# Nanobody substitutions against a Micrococcales ester cyclase

The site on this ester cyclase posed a problem of mixed chemistry. Methionine, tryptophan and leucine side chains lay near small polar residues, acids and exposed loop backbone. A binder had to cover the nonpolar surface without stranding polar groups that would otherwise bond to water.

Target sequence: MAESPSKGVVREFYARYPDLGAAVELFADGFVLHGPGGSVSTADDFQQTESVLIAAVPDARITVEEQIAEGEKVATRWSWRGTFQNSWMGLEPTGADIAFTAVVIDRVVDGRIEERWVEADVFGLMSKLGAIPPMQG

Starting nanobody: QVQLVESGGGLVQSGDSLRLSCTASGRTFNFYVMGWYRQAPGKRRELVADIANNGKTRYADSVKGRFTISRDNTKDTVYLQMNSLKPEDTAVYYCNAFDWAIFFIYWGKGTQVTVSS

Computed backbone of the complex, before any changes:
């Protein structure tokens, strides 16, 4: 059975992931990423952000757990894993295995990812990194 | 919705000083970490310095003793004082802000620093 072409584009993105230069070639010229808090990122912002994370976690990898497609949109549930080996955003490396999961929706048009929405288990990740202070009160 | 605006870049001579500023607008300036990164042509963007909300600082080895990062939370501004500049400090300098409440990095558009010998 042929898979949706849109699923194929998104799966290829994640297959390239450690190679950010190659992965971002699948973004459309006007690509926008919608993150938590109503944030919006360009393809360049995404590439630089991921580059900083990969520098801290050089063995980072993504496993696509499942995908669902309807029309132009593809929802991908994935897991991300690696070893926290170098400083990241003021946090000291612990050498710990870290992992978190996300559901990402991509809108794919003409073989390119035009728009991305990210929902990630940020609390789980921050707990694993030791970055969450106890809440007072 | 946080916007970061860098300023203070320019062309200077080896040994000169520059002070970069980065002002945040939008959400409150309560991010845990503000930082300066730089990118020279053909190279990856690299950390220069960062500063946590509690004032703790960190520097790349290549700039220790020459550069100082500081923040003024009342003006939502982070600064990079760059002393004893060298040609190898030539790069576009980017401010960033890490909002760990939503695990997100905001990037500025960058300011060019050029150090001639």
């Amino acid at each position: 059975m042929a898979e949706s072409p849109s699923k194929g584009v998104v799966r290829e993105f994640y297959a390239r992931y450690p190679d950010l230069g190659a992965a971002v070639e699948l973004f459309a010229d006007g690509f926008v990423l919608h993150g938590p808090g109503g944030s919006v990122s360009t393809a360049d912002d995404f590439q630089q952000t991921e580059s900083v994370l990969i520098a801290a976690v050089p063995d980072a990898r993504i496993t696509v757990e499942e995908q669902i497609a309807e029309g132009e949109k593809v929802a991908t549930r994935w897991s991300w894993r690696g070893t926290f080996q170098n400083s990241w955003m003021g946090l000291e490396p612990t050498g710990a295995d870290i992992a978190f999961t996300a559901v990402v929706i991509d809108r794919v048009v003409d073989g390119r990812i035009e728009e991305r929405w990210v929902e990630a288990d940020v609390f789980g990740l921050m707990s694993k990194l030791g970055a969450i202070p106890p809440m007072q009160g | 919705q946080v916007q970061l605006v860098e300023s203070g870049g320019g062309l200077v001579q080896s040994g000169d000083s520059l002070r970069l500023s980065c002002t945040a607008s939008g959400r409150t300036f309560n991010f845990y970490v503000m930082g300066w990164y730089r990118q020279a042509p053909g190279k990856r963007r690299e950390l220069v310095a960062d500063i946590a909300n509690n004032g703790k600082t960190r520097y790349a080895d290549s700039v220790k003793g020459r550069f100082t990062i500081s923040r003024d939370n009342t003006k939502d501004t982070v600064y990079l004082q760059m002393n004893s500049l060298k040609p190898e400090d030539t790069a576009v300098y980017y401010c960033n802000a890490f909002d760990w409440a939503i695990f997100f990095i905001y990037w500025g558009k960058g300011t060019q620093v050029t150090v001639s010998s």

All structures and outcomes here came from computational prediction of the interface, and none was measured. Residues are numbered sequentially along each chain, not by an antibody scheme. Substitutions always refer to the nanobody, and each candidate was built from and compared with the incumbent, the best design up to that point.

## V33T/R58V/F104K

V33T/R58V/F104K was predicted to be helpful and became the incumbent. In CDR3, F104 had only rested against target S39. Lysine kept that contact and added hydrogen bonds to target S41 and the V40 backbone, plausibly a better match for a polar strand. In CDR2, R58V exchanged a hydrogen bond to target S87 and a salt bridge with E92 for packing on G90. In CDR1, threonine touched target M89 as valine had. The gain could not be assigned to any one substitution.

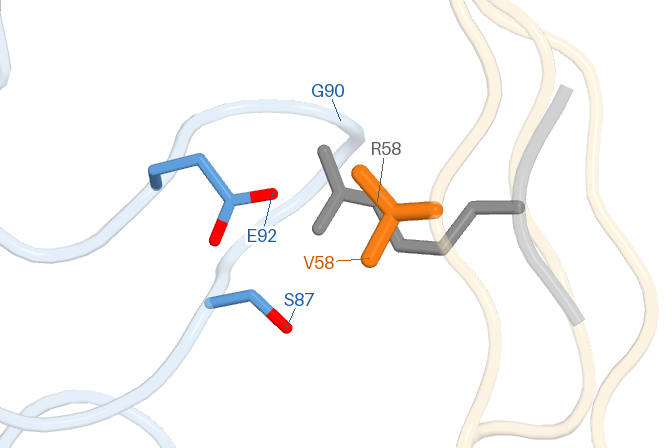
R58V near target S87, G90 and E92, with the old side chain in gray, the new one in orange and target residues in blue. Throughout, dashed lines are the polar contacts of just the one model drawn; only those that persist from model to model count as bonds in the text.

## D50V/N53I/F98V

D50V/N53I/F98V was predicted to be severely damaging, and no reliable complex emerged. Binder D50 in CDR2 had packed on target M89 and G90 and hydrogen-bonded to the G90 backbone, which a valine side chain cannot do. F98 in CDR3 had covered target W88, M89 and M126, while N53 had no steady contact. Losing either the bond or the ring might have explained the result.

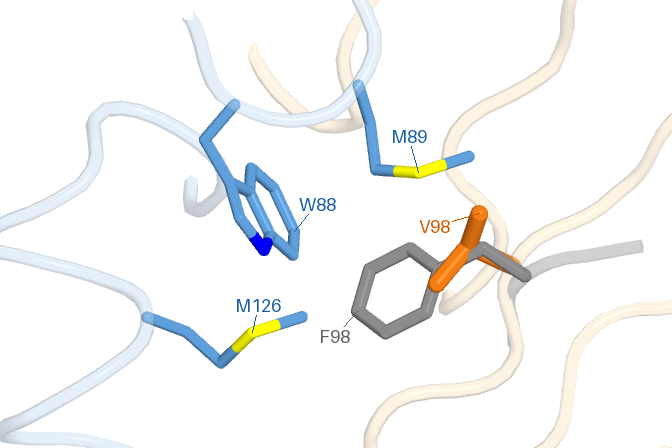
F98V beside target W88, M89 and M126.

## V58L

V58L was predicted to be harmless but no improvement, so valine stayed. The longer leucine touched target S87 and E92 instead of G90. The position apparently accepted either aliphatic side chain.

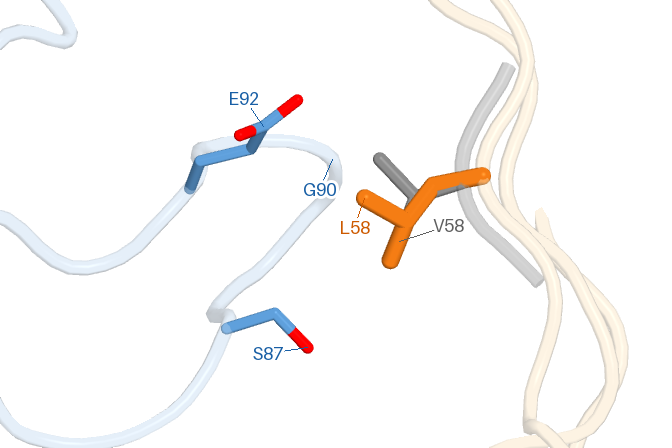
V58L with target S87, G90 and E92.

## A52R

On its own, A52R was predicted to strengthen binding, and it was carried forward. Alanine at this CDR2 position had made no steady contact. Arginine packed on target G90 and L91, and binder T33 gained a hydrogen bond to the target M89 backbone. No salt bridge appeared, so the benefit probably came from arginine's reach and broad, flat end lying against the loop.

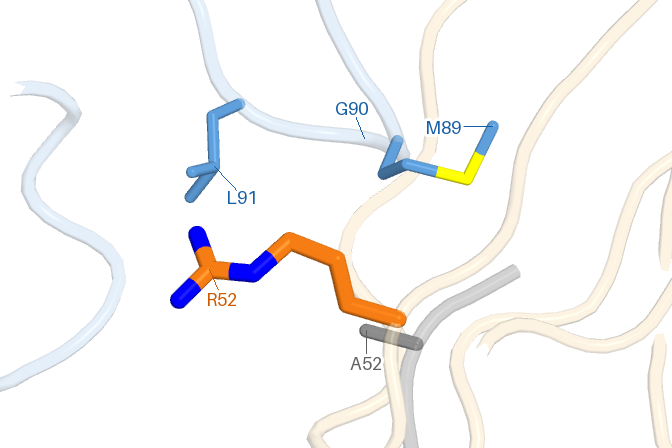
A52R next to target M89, G90 and L91.

## W100E/F103W/I105A

The CDR3 combination W100E/F103W/I105A was predicted to be tolerated, without displacing the incumbent. Glutamate at 100 still touched target M126. Tryptophan at 103 kept phenylalanine's contacts with target W88, V122, L125 and M126 and added P36. Alanine at 105 gave up target V52 and M89, but stayed on T49 and bonded to it through the backbone. The hydrophobic patch seemed to have room for a larger ring, although gains and losses may have cancelled.

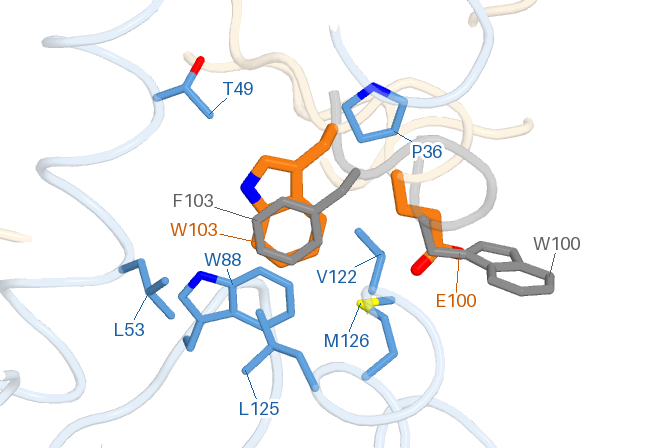
F103W and W100E near target P36, W88, V122, L125 and M126.

## R52K/F98N/F103Y

R52K/F98N/F103Y underperformed badly in silico and was dropped. Lysine lost arginine's hold on target G90 and L91 despite carrying the same charge, and binder T33 left target M89. Asparagine at 98 kept M89 but lost W88. Tyrosine at 103 also left W88, reaching target T49 and hydrogen-bonding to target E50. The shared retreat from the target's W88–L91 loop was a likely cause.

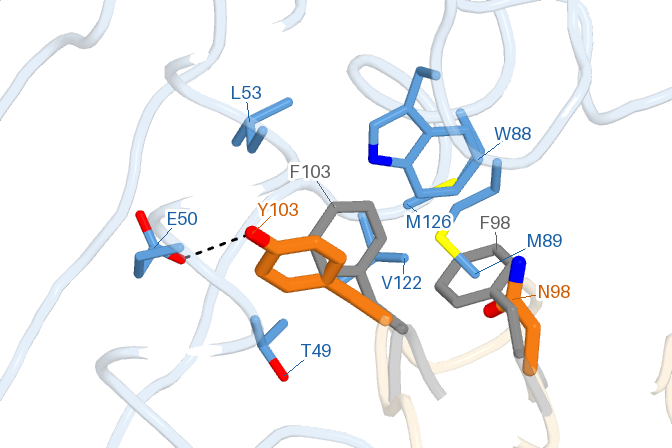
F103Y and F98N among target T49, E50, W88, M89, V122 and M126.

## K104L

K104L was predicted to weaken binding, and lysine was retained. Leucine merely packed on target S39, forfeiting the hydrogen bonds to S41 and the V40 backbone. This isolated change suggested that the strand rewarded a hydrogen-bond donor over nonpolar bulk.

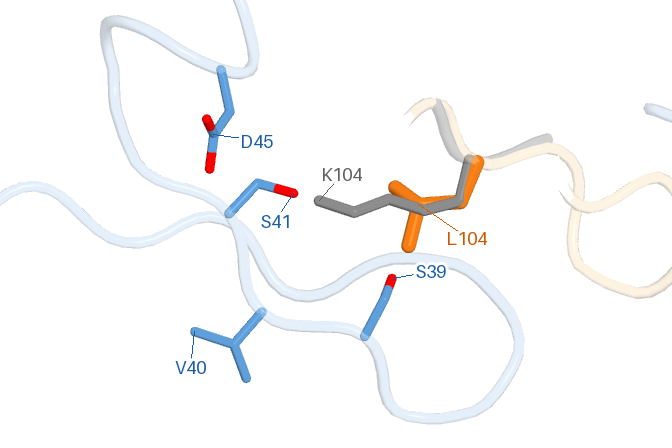
K104L alongside target S39, V40, S41 and D45.

## F29D/A101Y/I102E

F29D/A101Y/I102E was predicted to be advantageous and took over as incumbent. In CDR3, tyrosine at 101 reached target G37, where alanine had made no steady contact. Glutamate at 102 kept isoleucine's contact with G37 and added S39. Position 29 in CDR1 had no steady partner before or after. Elsewhere, binder Y32 gained target L91 and A131, and binder K104 reached target D45, while framework residues Y37, R45 and W107 lost some packing. Broader coverage by the loops may have outweighed those losses, but the individual contributions were unresolved.

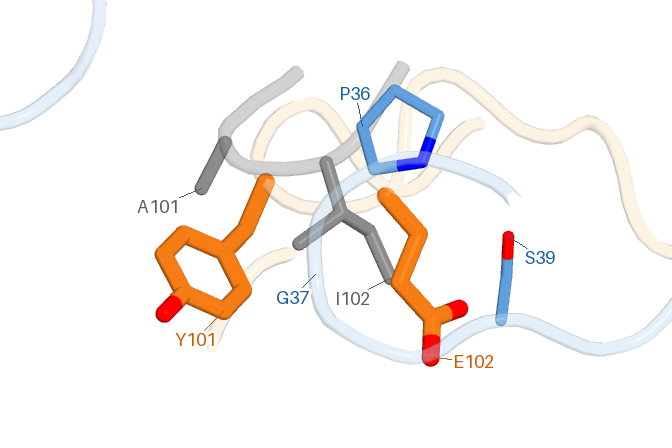
I102E and A101Y by target P36, G37 and S39.

## Y32I/D50L/F103Y

The prediction for Y32I/D50L/F103Y was harmful, leaving the incumbent in place. Isoleucine at 32 in CDR1 touched target W88 instead of L91 and A131. Leucine at 50 kept target M89 but lost G90 and its backbone hydrogen bond. Tyrosine at 103 again left target W88, this time for T49 and L53. Binder T33 also lost its bond to the target M89 backbone, so new nonpolar contacts apparently failed to compensate for a looser grip on the loop.

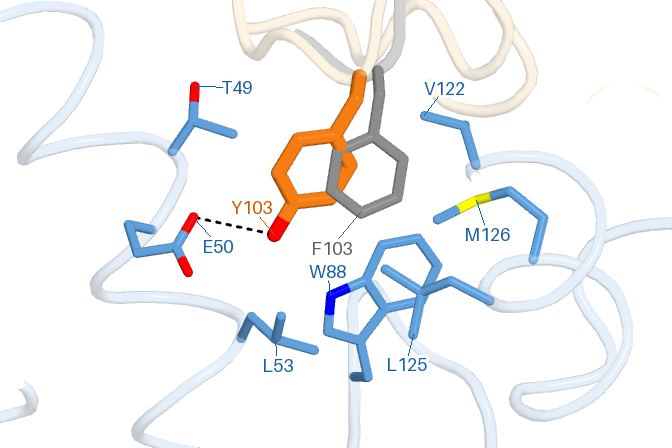
F103Y amid target T49, L53, W88, V122, L125 and M126.

## D50E/Y101V/I105E

D50E/Y101V/I105E was predicted to weaken binding sharply and was set aside. Glutamate at 50 only grazed target M89 and G90, and valine at 101 made only faint contact around target G37. In CDR3, I105 had packed on target T49, V52 and M89, with a backbone hydrogen bond to T49. Glutamate there kept only M89. A charge on this largely nonpolar surface was probably costly, though the other substitutions could have shared the blame.

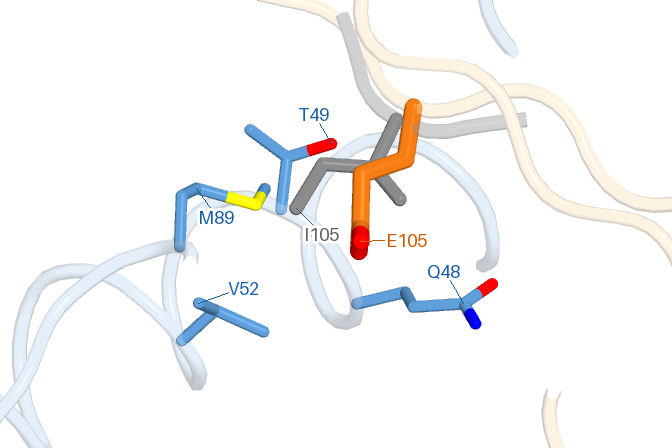
I105E near target Q48, T49, V52 and M89.

## Y32W/F98V/E102Y

Y32W/F98V/E102Y was predicted to be very harmful, yielding no trustworthy binding arrangement. It enlarged the ring that had lain on target L91 and A131, removed the one on W88, M89 and M126, and placed another beside G37 and S39. F98V had now featured in both candidates without a credible complex, which made it a suspect, although it was never tested alone.

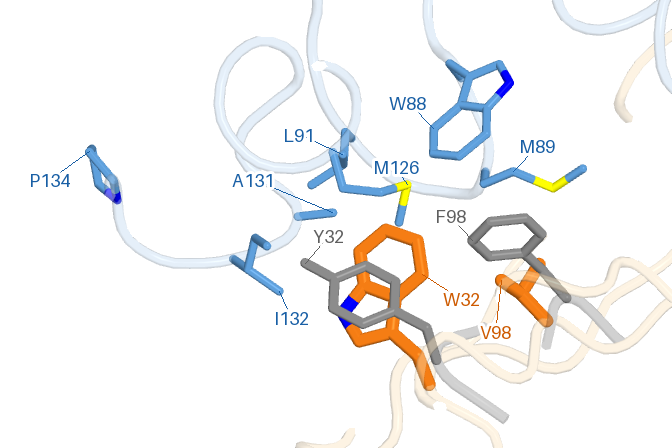
Y32W and F98V with target W88, M89, L91, M126 and A131.

## D50E

D50E alone underperformed the incumbent in silico and was not kept. Glutamate preserved the charge, the packing on target M89 and the hydrogen bond to the G90 backbone. However, it lost packing on G90, and binder Y32 shifted from target L91 to M126. The extra methylene seemed to disturb a close fit.

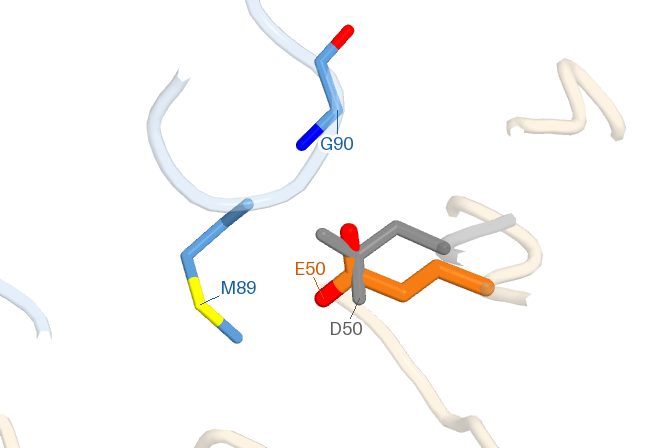
D50E against target M89 and G90.

## F98P/F103N/I105V

With F98P/F103N/I105V, the predicted damage was large, and the nanobody could not be placed with confidence. Both phenylalanines that had covered target W88 and M126 were gone, and the side chain over target T49, V52 and M89 was shortened. The lost hydrophobic surface was a plausible cause, and proline may also have distorted CDR3.

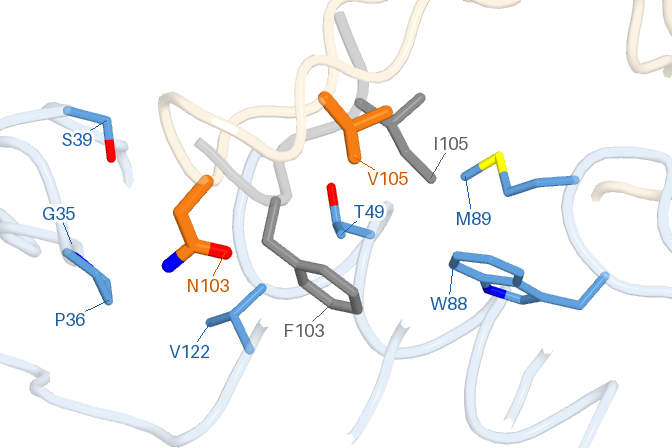
F103N and I105V near target P36, T49, W88, M89 and V122.

## D50S

D50S was predicted to be harmful, so aspartate remained. Serine hardly reached target M89 and G90 and made no bond to the G90 backbone. Together with D50E, this suggested that the position needed aspartate's particular length as well as its polarity.

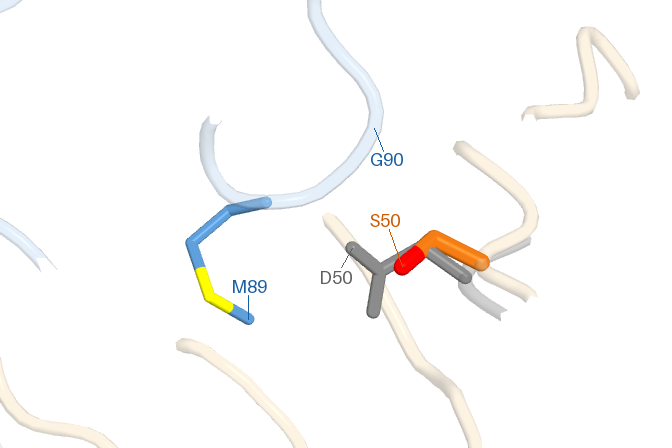
D50S facing target M89 and G90.

## F103M

F103M performed on a par with the incumbent in silico and was not adopted. Methionine kept target V122, L125 and M126 and exchanged W88 for P36. A flexible nonpolar chain could apparently substitute for the ring, so losing this W88 contact was unlikely by itself to explain the F103Y candidates.

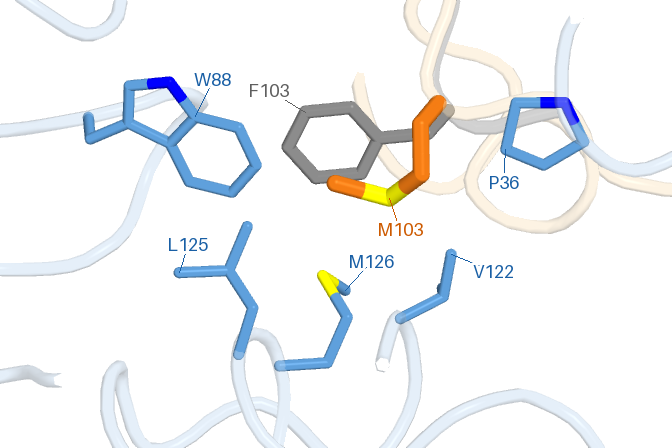
F103M with target P36, W88, V122, L125 and M126.

## What the predictions favored

The best design carried F29D/V33T/A52R/R58V/A101Y/I102E/F104K. It was predicted to be far better than the starting nanobody, and its interface was modelled with confidence.

Final nanobody: QVQLVESGGGLVQSGDSLRLSCTASGRTDNFYTMGWYRQAPGKRRELVADIRNNGKTVYADSVKGRFTISRDNTKDTVYLQMNSLKPEDTAVYYCNAFDWYEFKIYWGKGTQVTVSS

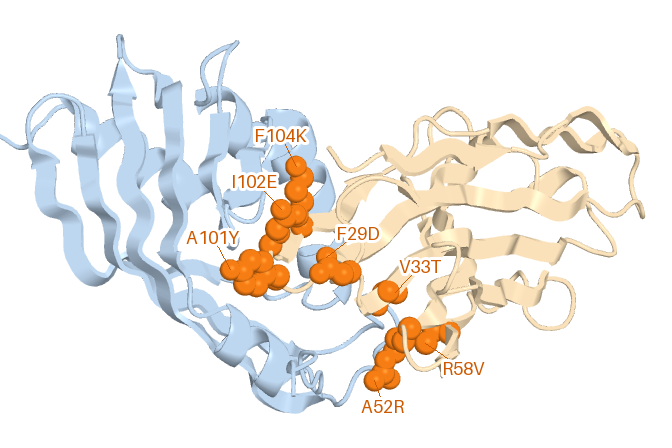
The final complex, with the target in pale blue, the binder in pale orange and side chains that differ from the start as orange spheres.

The predictions favored a close fit to the target's W88–L91 loop. Binder D50 and T33 hydrogen-bonded to its backbone while R52 and Y32 packed against it. Aspartate at 50 beat both a longer acid and a smaller alcohol, and arginine at 52 beat alanine. Position 58 accepted valine or leucine.

The target's hydrophobic surface at W88, M89, V122, L125 and M126 appeared to need large nonpolar side chains at binder positions 98 and 103. Every candidate lacking F98 fared far worse, although each carried other changes. Position 103 tolerated methionine and, in combination, tryptophan.

Along the target's G37–S41 stretch, the predictions favored lysine over leucine at binder position 104. In the final model, that lysine bonded to the target V40 backbone and formed a salt bridge with D45. Binder Y101 and E102 covered the neighboring surface, though they were only introduced as part of a group.

The clearest changes to avoid were replacing D50 and removing the donor at 104. Evidence from combined substitutions also argued against giving up F98, placing tyrosine or asparagine at 103, or putting an acid at 105.